A binder for this site on an Arthrobacter helix-turn-helix transcriptional regulator faced a mixed chemical problem. Acidic side chains lay beside aromatic rings, methionines and exposed backbone, and covering such a surface means replacing the hydrogen bonds that its polar groups make with water. All structures and binding effects described here came from computation rather than experiment.

Target sequence: MKEGLMVGTMMAPRDVAELYGVTSQELAQWRRANFGPPYFTLGRNTVRYDSGDIEDWFNDPANGYLHDYPVGR

Starting nanobody (VHH): EVQLVESGGGLVQPGGSLRLSCAASGFTFSDYHMSWVRQAPGKGLEWIGRISPKGRASYNPSLESLVTISRDNSKNTLYLQMNSLRAEDTATYYCARGIPNPINISVDSLDYWGQGTTVTVSS

A model of the two together, with the target as the first chain:
């Protein structure tokens, strides 16, 4: 049933941090400030990021969020 | 007027499968992320997963092996395939539309909800 469908991978903050060259602490600070890539809160306090959302956020040059991103301006 | 109407619920035996449908109207379905959420009796809402406008599905890891979300934009219809059902999967299942550009994606980021369809898993 899922063959041939696009499926996003749910990434922990540390996985995002490692892949995109940021820190888990920076990601947490962004969440507290209502900023940064979209995230899910699952269960009580589990944070996950969808791999497609993360790619879109970090790589979108026309996205206003990228101009506000503190790294690499 | 935005409307979401779930169907396909019913009584199913443990180990069984069920496919739920959600008919959407009153908005441009193909522009929105859509989600499935469930609520077991006496419990809180549990997010199952969502699907992007272009069909990329993302799942609650606790449910990923049991469910498949798909959409047919030409029919304005969202689907939830459930397999290997257990008694703990007994719940009301809701179709819901995502707000544009959410940051915290949760049940609070869903602006319109269907009435729900009830699935009972019982031997």
């Amino acid at each position: 049933m899922k063959e041939g469908l696009m499926v996003g991978t749910m990434m922990a903050p540390r996985d995002v941090a490692e892949l995109y060259g940021v820190t888990s602490q920076e990601l947490a600070q962004w969440r507290r400030a209502n900023f940064g890539p979209p995230y899910f809160t699952l269960g009580r306090n589990t944070v996950r990021y969808d791999s497609g959302d993360i790619e879109d956020w970090f790589n979108d040059p026309a996205n206003g969020y990228l101009h506000d991103y503190p790294v690499g301006r | 007027e935005v409307q979401l109407v779930e169907s396909g619920g019913g009584l199913v035996q443990p180990g069984g499968s069920l496919r739920l449908s959600c008919a959407a109207s009153g908005f441009t379905f193909s522009d929105y992320h859509m989600s499935w959420v469930r609520q077991a009796p006496g419990k809180g809402l549990e997010w199952i997963g969502r699907i992007s406008p272009k069909g990329r599905a993302s799942y609650n890891p606790s449910l990923e092996s049991l469910v498949t979300i798909s959409r047919d934009n030409s029919k304005n219809t969202l689907y939830l395939q459930m397999n290997s059902l257990r008694a703990e999967d007994t719940a009301t299942y809701y179709c819901a539309r995502g707000i544009p550009n959410p940051i915290n994606i949760s049940v609070d980021s869903l602006d319109y909800w269907g009435q729900g369809t009830t699935v009972t898993v019982s031997s």

Numbering is sequential along each chain and follows no antibody scheme. Initially, the binder's CDR2 met target D50, D53 and the M6–G8 loop, while CDR3 lay along target Y39. Framework residues reached target K2, M10, F40 and L42. Each step mutated the best design so far, called the parent.

## Step 1: D111A

D111A removed a CDR3 carboxylate that had no steady contact with the target. The variant ranked far lower and could not be placed confidently on the site. Interface contacts did not explain this, although the aspartate may have supported the shape of its own loop.

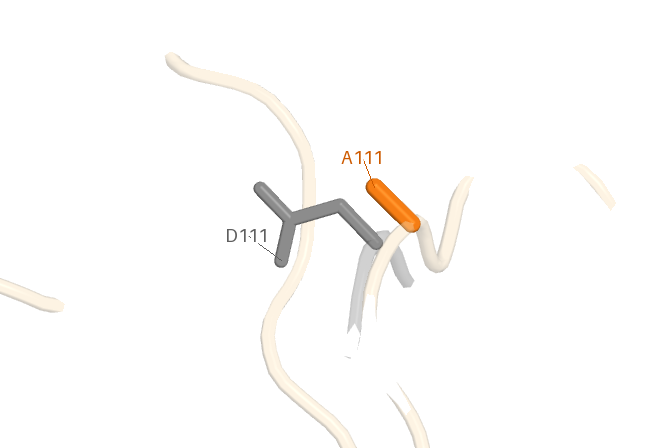
D111A is shown with the old side chain gray and the new one orange; target residues, blue in close-ups, are too distant to appear here. In every panel, a dashed line is a polar contact in that particular model; only those that persist from model to model count as bonds in the text.

## Step 2: H33S and S52T

H33S shrank a CDR1 side chain, and S52T added a methyl group in CDR2. Neither original residue consistently touched the target. The pair was predicted to stabilize the complex and was carried forward.

The new residues also lacked steady contacts, but binder R50 gained a salt bridge to target D50, binder R56 gained one to target D56, and binder S58 settled against target F40. One or both mutations may have helped position CDR2.

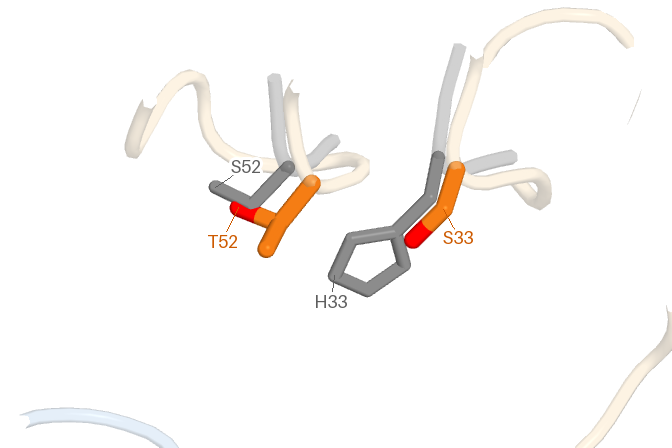
H33S and S52T are shown, with no target residue near enough to draw.

## Step 3: N104W

N104W put an indole in place of a CDR3 asparagine that rested on target Y39 and hydrogen-bonded to T41. It was computed to be strongly unfavorable. Tryptophan kept both interactions, while neighboring binder I105 lost contact with target P38. That modest change hardly accounted for the penalty, but the large ring may have strained the loop.

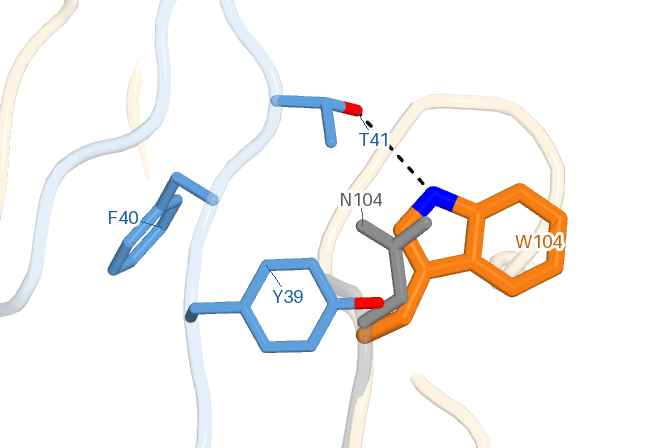
N104W appears beside target Y39, F40 and T41.

## Step 4: R56Y and I103N

R56Y replaced an arginine that formed salt bridges with target D50, D53 and D56 and lay against M6, G8 and G52. I103N replaced an isoleucine that touched target N34 and Y39 and shared a backbone hydrogen bond with Y39.

The variant was predicted to bind far more weakly, and no reliable pose emerged. Lost charge pairing, lost nonpolar packing or both could have been responsible.

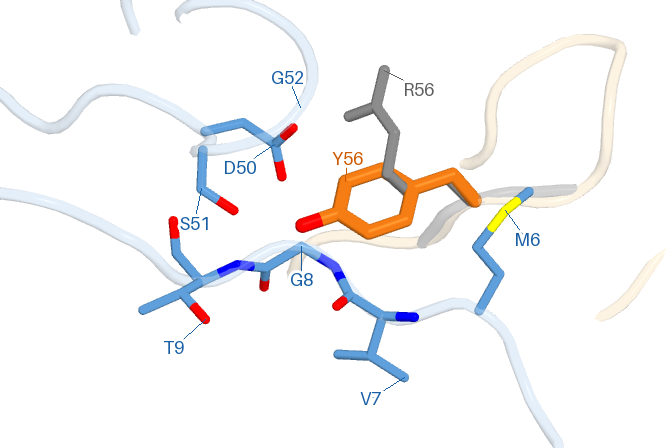
R56Y is overlaid on the parent's pose near target M6, G8, D50 and G52.

## Step 5: S58K and I103V

S58K lengthened a serine that touched target F40 and hydrogen-bonded to D50, while I103V trimmed the side chain beside target N34 and Y39. Together they ranked far below the parent. The binding geometry became uncertain. Despite its complementary charge, lysine may have been too long for the space, though the shorter valine could also have contributed.

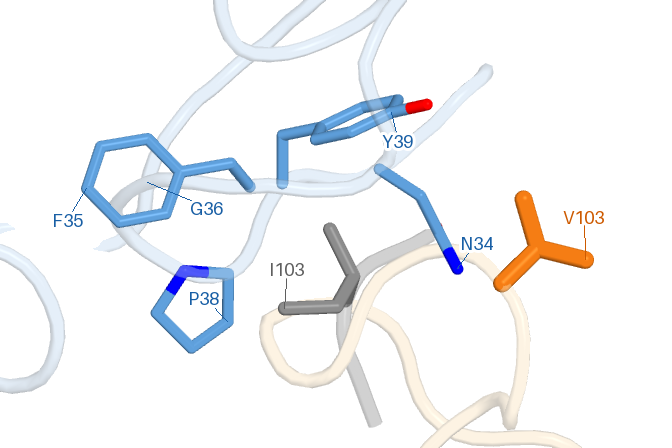
I103V is laid onto the parent's pose beside target N34, F35 and Y39.

## Step 6: R50H, G55I, R56Q and A57S

All four mutations fell in CDR2. Binder R50 had leaned on target F40, and both arginines had paired with the target's aspartates. Binder G55 had grazed target M6, and binder A57 had made backbone hydrogen bonds with target M6 and G8.

The set was predicted to destabilize the complex severely, leaving no dependable pose. Removing two positive charges from opposite an acidic patch was a plausible cause, but it was not isolated.

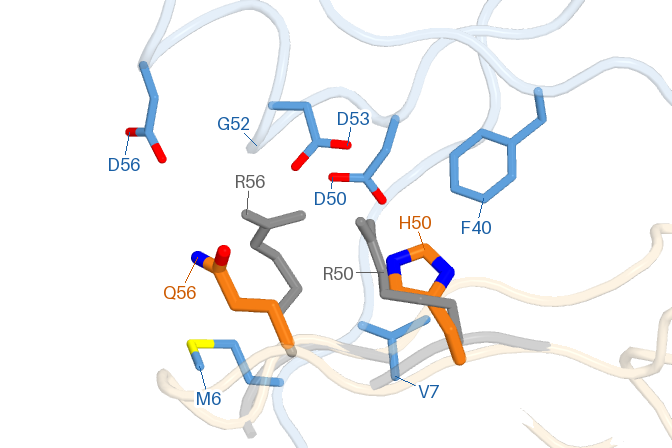
R56Q and R50H are superimposed on the parent's pose near target F40, D50, D53 and D56.

## Step 7: N104Y and I105M

N104Y enlarged the binder residue contacting target Y39 and T41. I105M replaced an isoleucine that lay across target P38, Y39 and F40, its backbone bonded to that of Y39. The combination was predicted to be very harmful, and its placement was unresolved. Ring bulk or the loss of a branched side chain may have disturbed the backbone pairing.

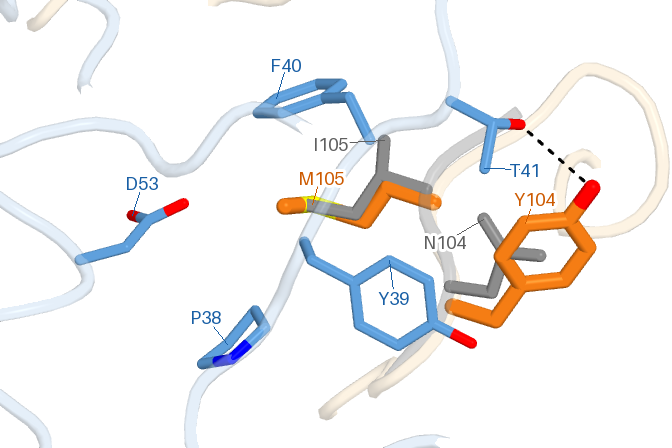
I105M and N104Y are shown with target P38, Y39, F40 and T41.

## Step 8: S33Y, T52S, I99R and S106T

These mutations spanned all three CDRs, at positions without persistent target contacts. The resulting design ranked much lower. With no trustworthy pose, contacts offered no explanation, although the added ring or positive charge might have rearranged the binder's loops.

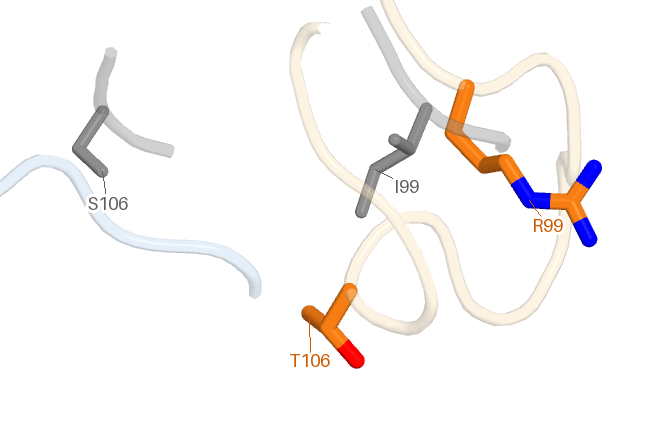
S106T and I99R are overlaid on the parent's pose, with no target residue within drawing range.

## Step 9: I99E, I103N, N104P and I105L

I99E added charge at a binder position with no steady contact. The other mutations rewrote the CDR3 segment that met target N34 and P38 through T41. The computed effect was highly unfavorable, and no clear binding mode remained. Proline restricts the backbone and lacks an amide hydrogen, so it may have disrupted pairing with target Y39, as might losing the flanking isoleucines.

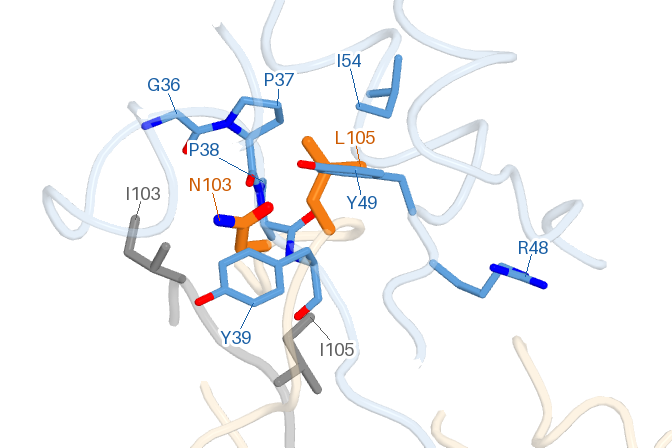
I105L and I103N are placed on the parent's pose near target P37, P38 and Y39.

## Step 10: R56Y, A57T, I103N and I105A

R56Y and A57T altered the CDR2 residues facing the target's aspartates and M6–G8 backbone. I103N and I105A removed both isoleucines lying against target Y39. Much weaker binding was predicted, without a settled pose. Both contact regions probably suffered, but the damage could not be apportioned.

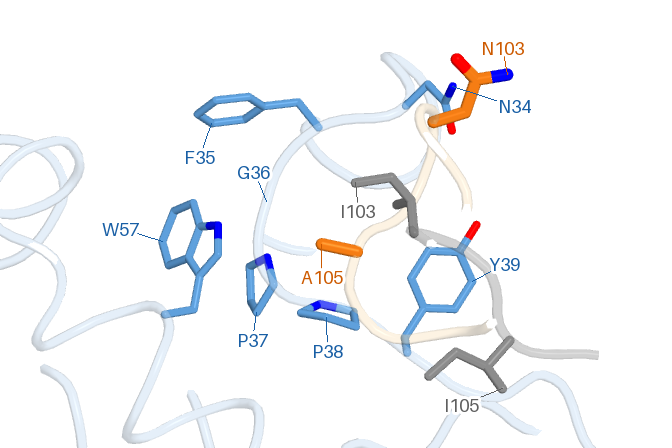
I103N and I105A are mapped onto the parent's pose beside target N34, F35, P38 and Y39.

## Step 11: P102A

P102A replaced a CDR3 proline that only brushed target P38. It was predicted to be harmless, ranking about level with the parent, which was retained. Alanine kept the glancing contact, and binder I103 gained one with target F35. The proline ring therefore seemed dispensable.

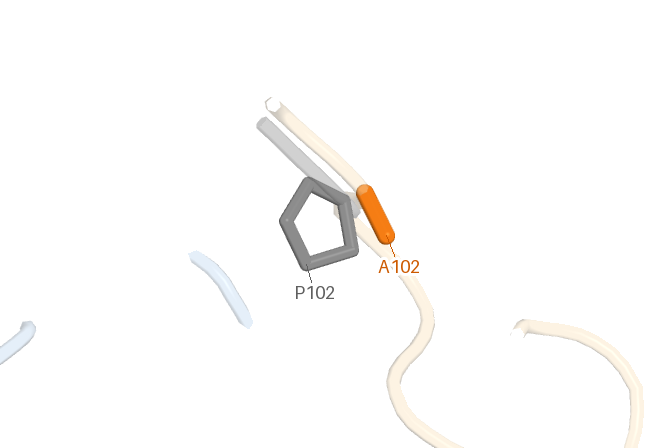
P102A is shown without target residues, none being close enough to draw.

## Step 12: R56Q and Y59S

R56Q neutralized the arginine paired with target D50, D53 and D56, and Y59S removed a ring resting on target K2 and V7. This variant ranked far lower.

Binder Q56 hydrogen-bonded to target D50 and D53 and still touched G52, but lost the salt bridges and the packing against M6 and G8. Binder S59 merely grazed target M10. Neutral hydrogen bonds may have been poor substitutes for ion pairs, although the missing tyrosine could also have mattered.

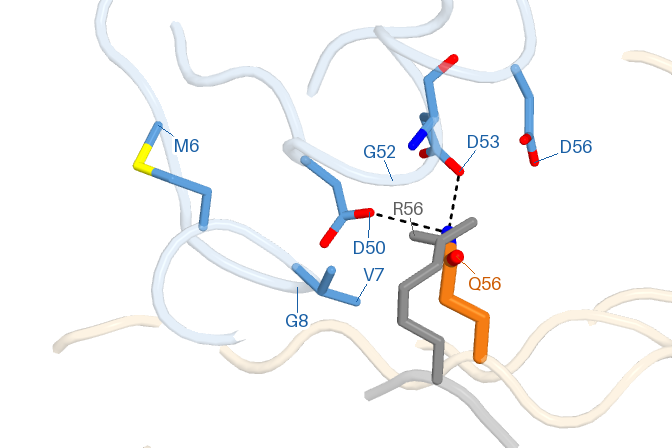
R56Q appears among target M6, G8, D50, G52, D53 and D56.

## Step 13: G98E, I99D, P102A and N104S

G98E and I99D put acids at CDR3 positions lacking steady contacts. P102A again removed the proline near target P38, and N104S shortened the residue touching target Y39 and T41. The design was predicted to bind more tightly and became the parent.

Binder S104 stayed against target Y39 and hydrogen-bonded to it instead of T41. Binder E98 and A102 skimmed target F40 and P38, respectively, while binder D99 made no lasting contact. Binder W47 and S58 gained target M10, and binder I103 gained target F35. Binder R56 lost its bridge to target D56, and binder S58 its packing on target F40 and D50. The interface appeared to have reseated, with no single mutation clearly responsible.

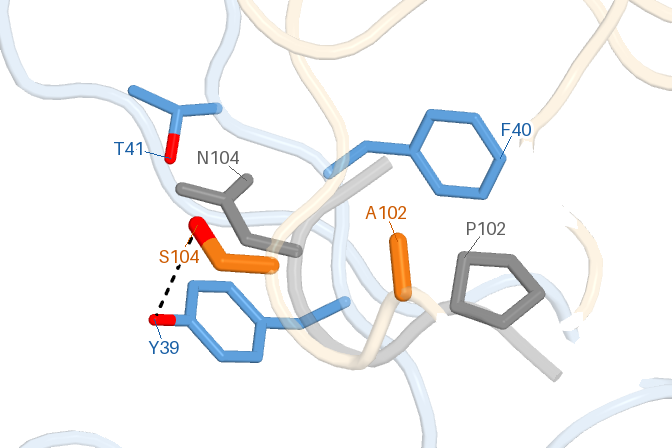
N104S and P102A are shown with target Y39, F40 and T41.

## Step 14: R50H, R56L, S104T and S106L

R50H and R56L removed the arginines paired with target D50 and D53. S104T added a methyl beside target Y39, and S106L enlarged a serine that scarcely reached target T41. A large destabilization was predicted, and the binder had no well-defined placement. As in step 6, leaving the aspartates without positive partners was a likely contributor.

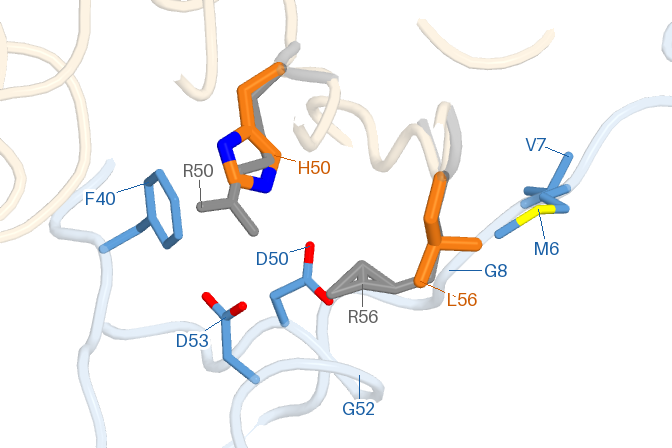
R56L and R50H are laid onto the parent's pose near target M6, F40, D50 and D53.

## Step 15: L110F

L110F exchanged a CDR3 leucine, which had no steady target contact, for an aromatic residue. The mutation was predicted to be helpful and was kept. Phenylalanine also stayed off the target, but binder P61 gained contact with target M10, and binder I105 with target Y39. The benefit was presumably indirect, perhaps arising from firmer packing within the nanobody.

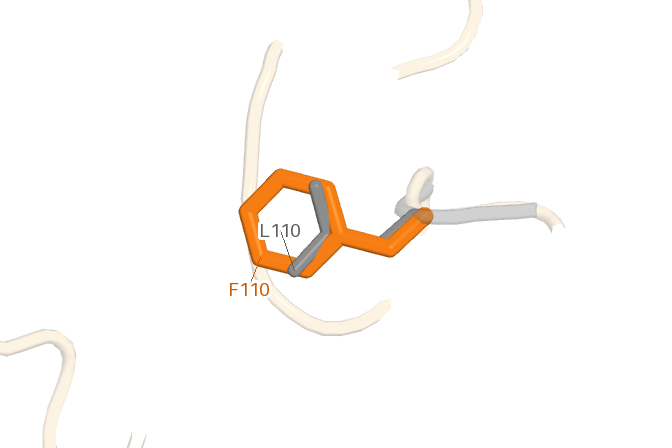
L110F is shown, with the target too distant to draw.

## Step 16: E98G and S104N

E98G and S104N restored two starting residues, replacing the glutamate that skimmed target F40 and the serine bonded to target Y39. The double reversion ranked lower.

Binder N104 recovered its hydrogen bond to target T41, and binder G98 had no steady contact. Binder R56, Y59 and P61 picked up target D56, V7 and L42, respectively. However, binder S58 and P61 lost target M10, and binder I105 lost its packing on target Y39. That packing may have been worth more than the added contacts, salt bridge included.

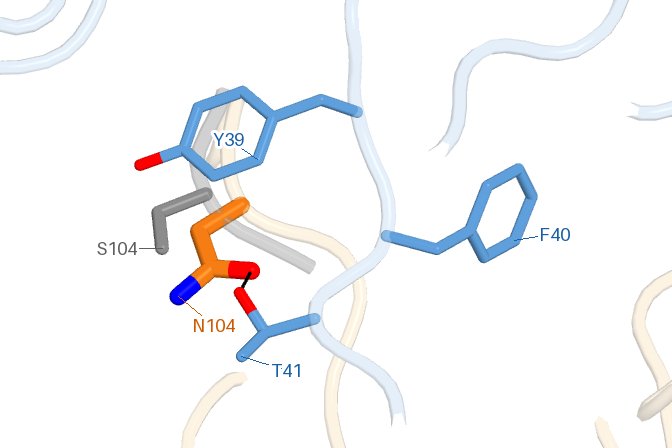
S104N appears next to target Y39, F40 and T41.

## Step 17: I103T

I103T placed a smaller, polar side chain where isoleucine touched target N34, F35 and Y39. It was computed to be unfavorable. Threonine preserved contact with target N34 and Y39, including the backbone hydrogen bond, but no longer reached F35. Binder S104 also lost its hydrogen bond to target Y39. Isoleucine's longer nonpolar arm probably helped seat the loop.

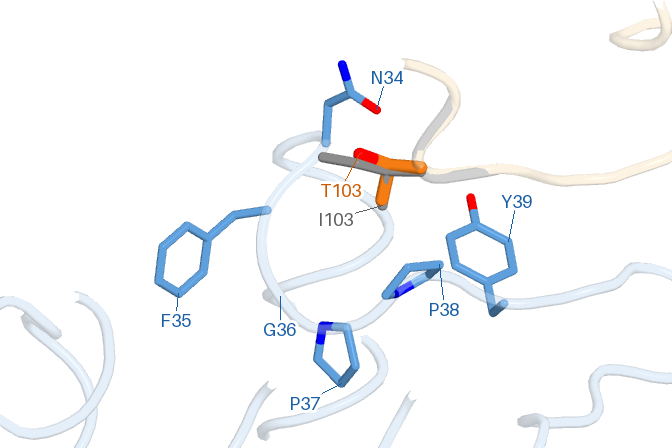
I103T is shown against target N34, F35, P38 and Y39.

## Step 18: S58Y

S58Y introduced a ring where serine touched target M10 and hydrogen-bonded to D50. The variant was predicted to bind much more weakly and yielded no convincing pose. Tyrosine carries its hydroxyl much farther from the backbone, so it probably crowded the site and could not reproduce serine's bond.

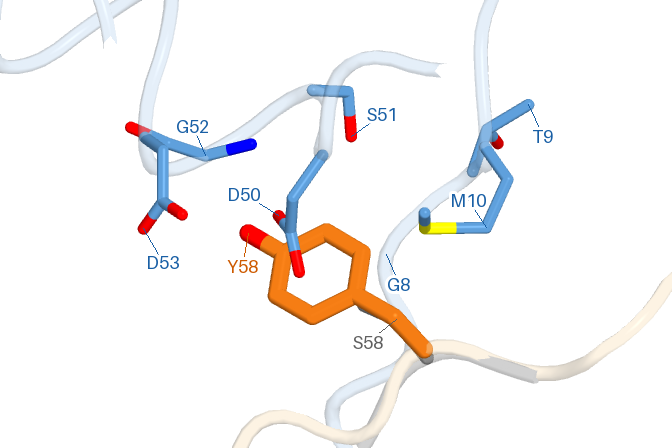
S58Y is overlaid on the parent's pose near target M10, D50 and D53.

## What the predictions favored

The best design came from step 15 and ranked far higher than the start, with a confidently modelled interface. It carried H33S, S52T, G98E, I99D, P102A, N104S and L110F.

Final sequence: EVQLVESGGGLVQPGGSLRLSCAASGFTFSDYSMSWVRQAPGKGLEWIGRITPKGRASYNPSLESLVTISRDNSKNTLYLQMNSLRAEDTATYYCAREDPNAISISVDSFDYWGQGTTVTVSS

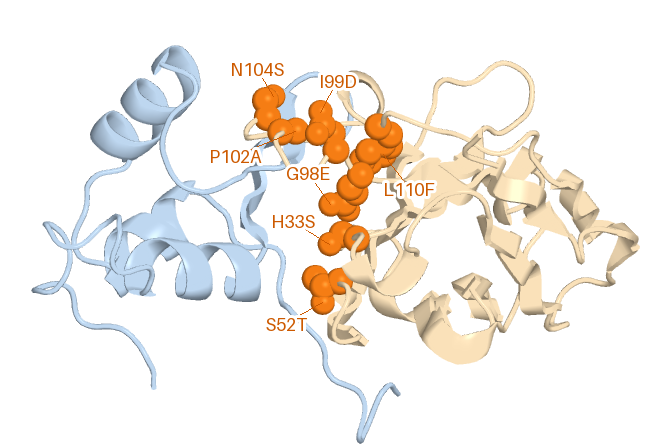
The final complex is shown with the target pale blue, the binder pale orange and the side chains that differ from the start as orange spheres.

In CDR2, the predictions favored arginines at binder positions 50 and 56, opposite target D50 and D53, and a small hydrogen-bonding residue at binder position 58. Binder A57 paired with the backbone of target M6 and G8, and binder Y59 rested on target K2. Framework W47, which was never varied, covered target M10, F40 and L42.

In CDR3, they favored a compact serine at binder position 104 between isoleucines at 103 and 105. This segment paired with the backbone of target Y39 and T41 and packed against F35, Y39 and F40. The evidence was most direct at binder positions 58, 103 and 104, since 50, 56 and 105 changed only alongside other mutations.

Away from the interface, the predictions favored keeping binder D111, placing phenylalanine at 110 and combining S33 with T52. They argued against neutralizing the two arginines, putting large rings at binder positions 58 or 104, and making position 103 smaller and polar.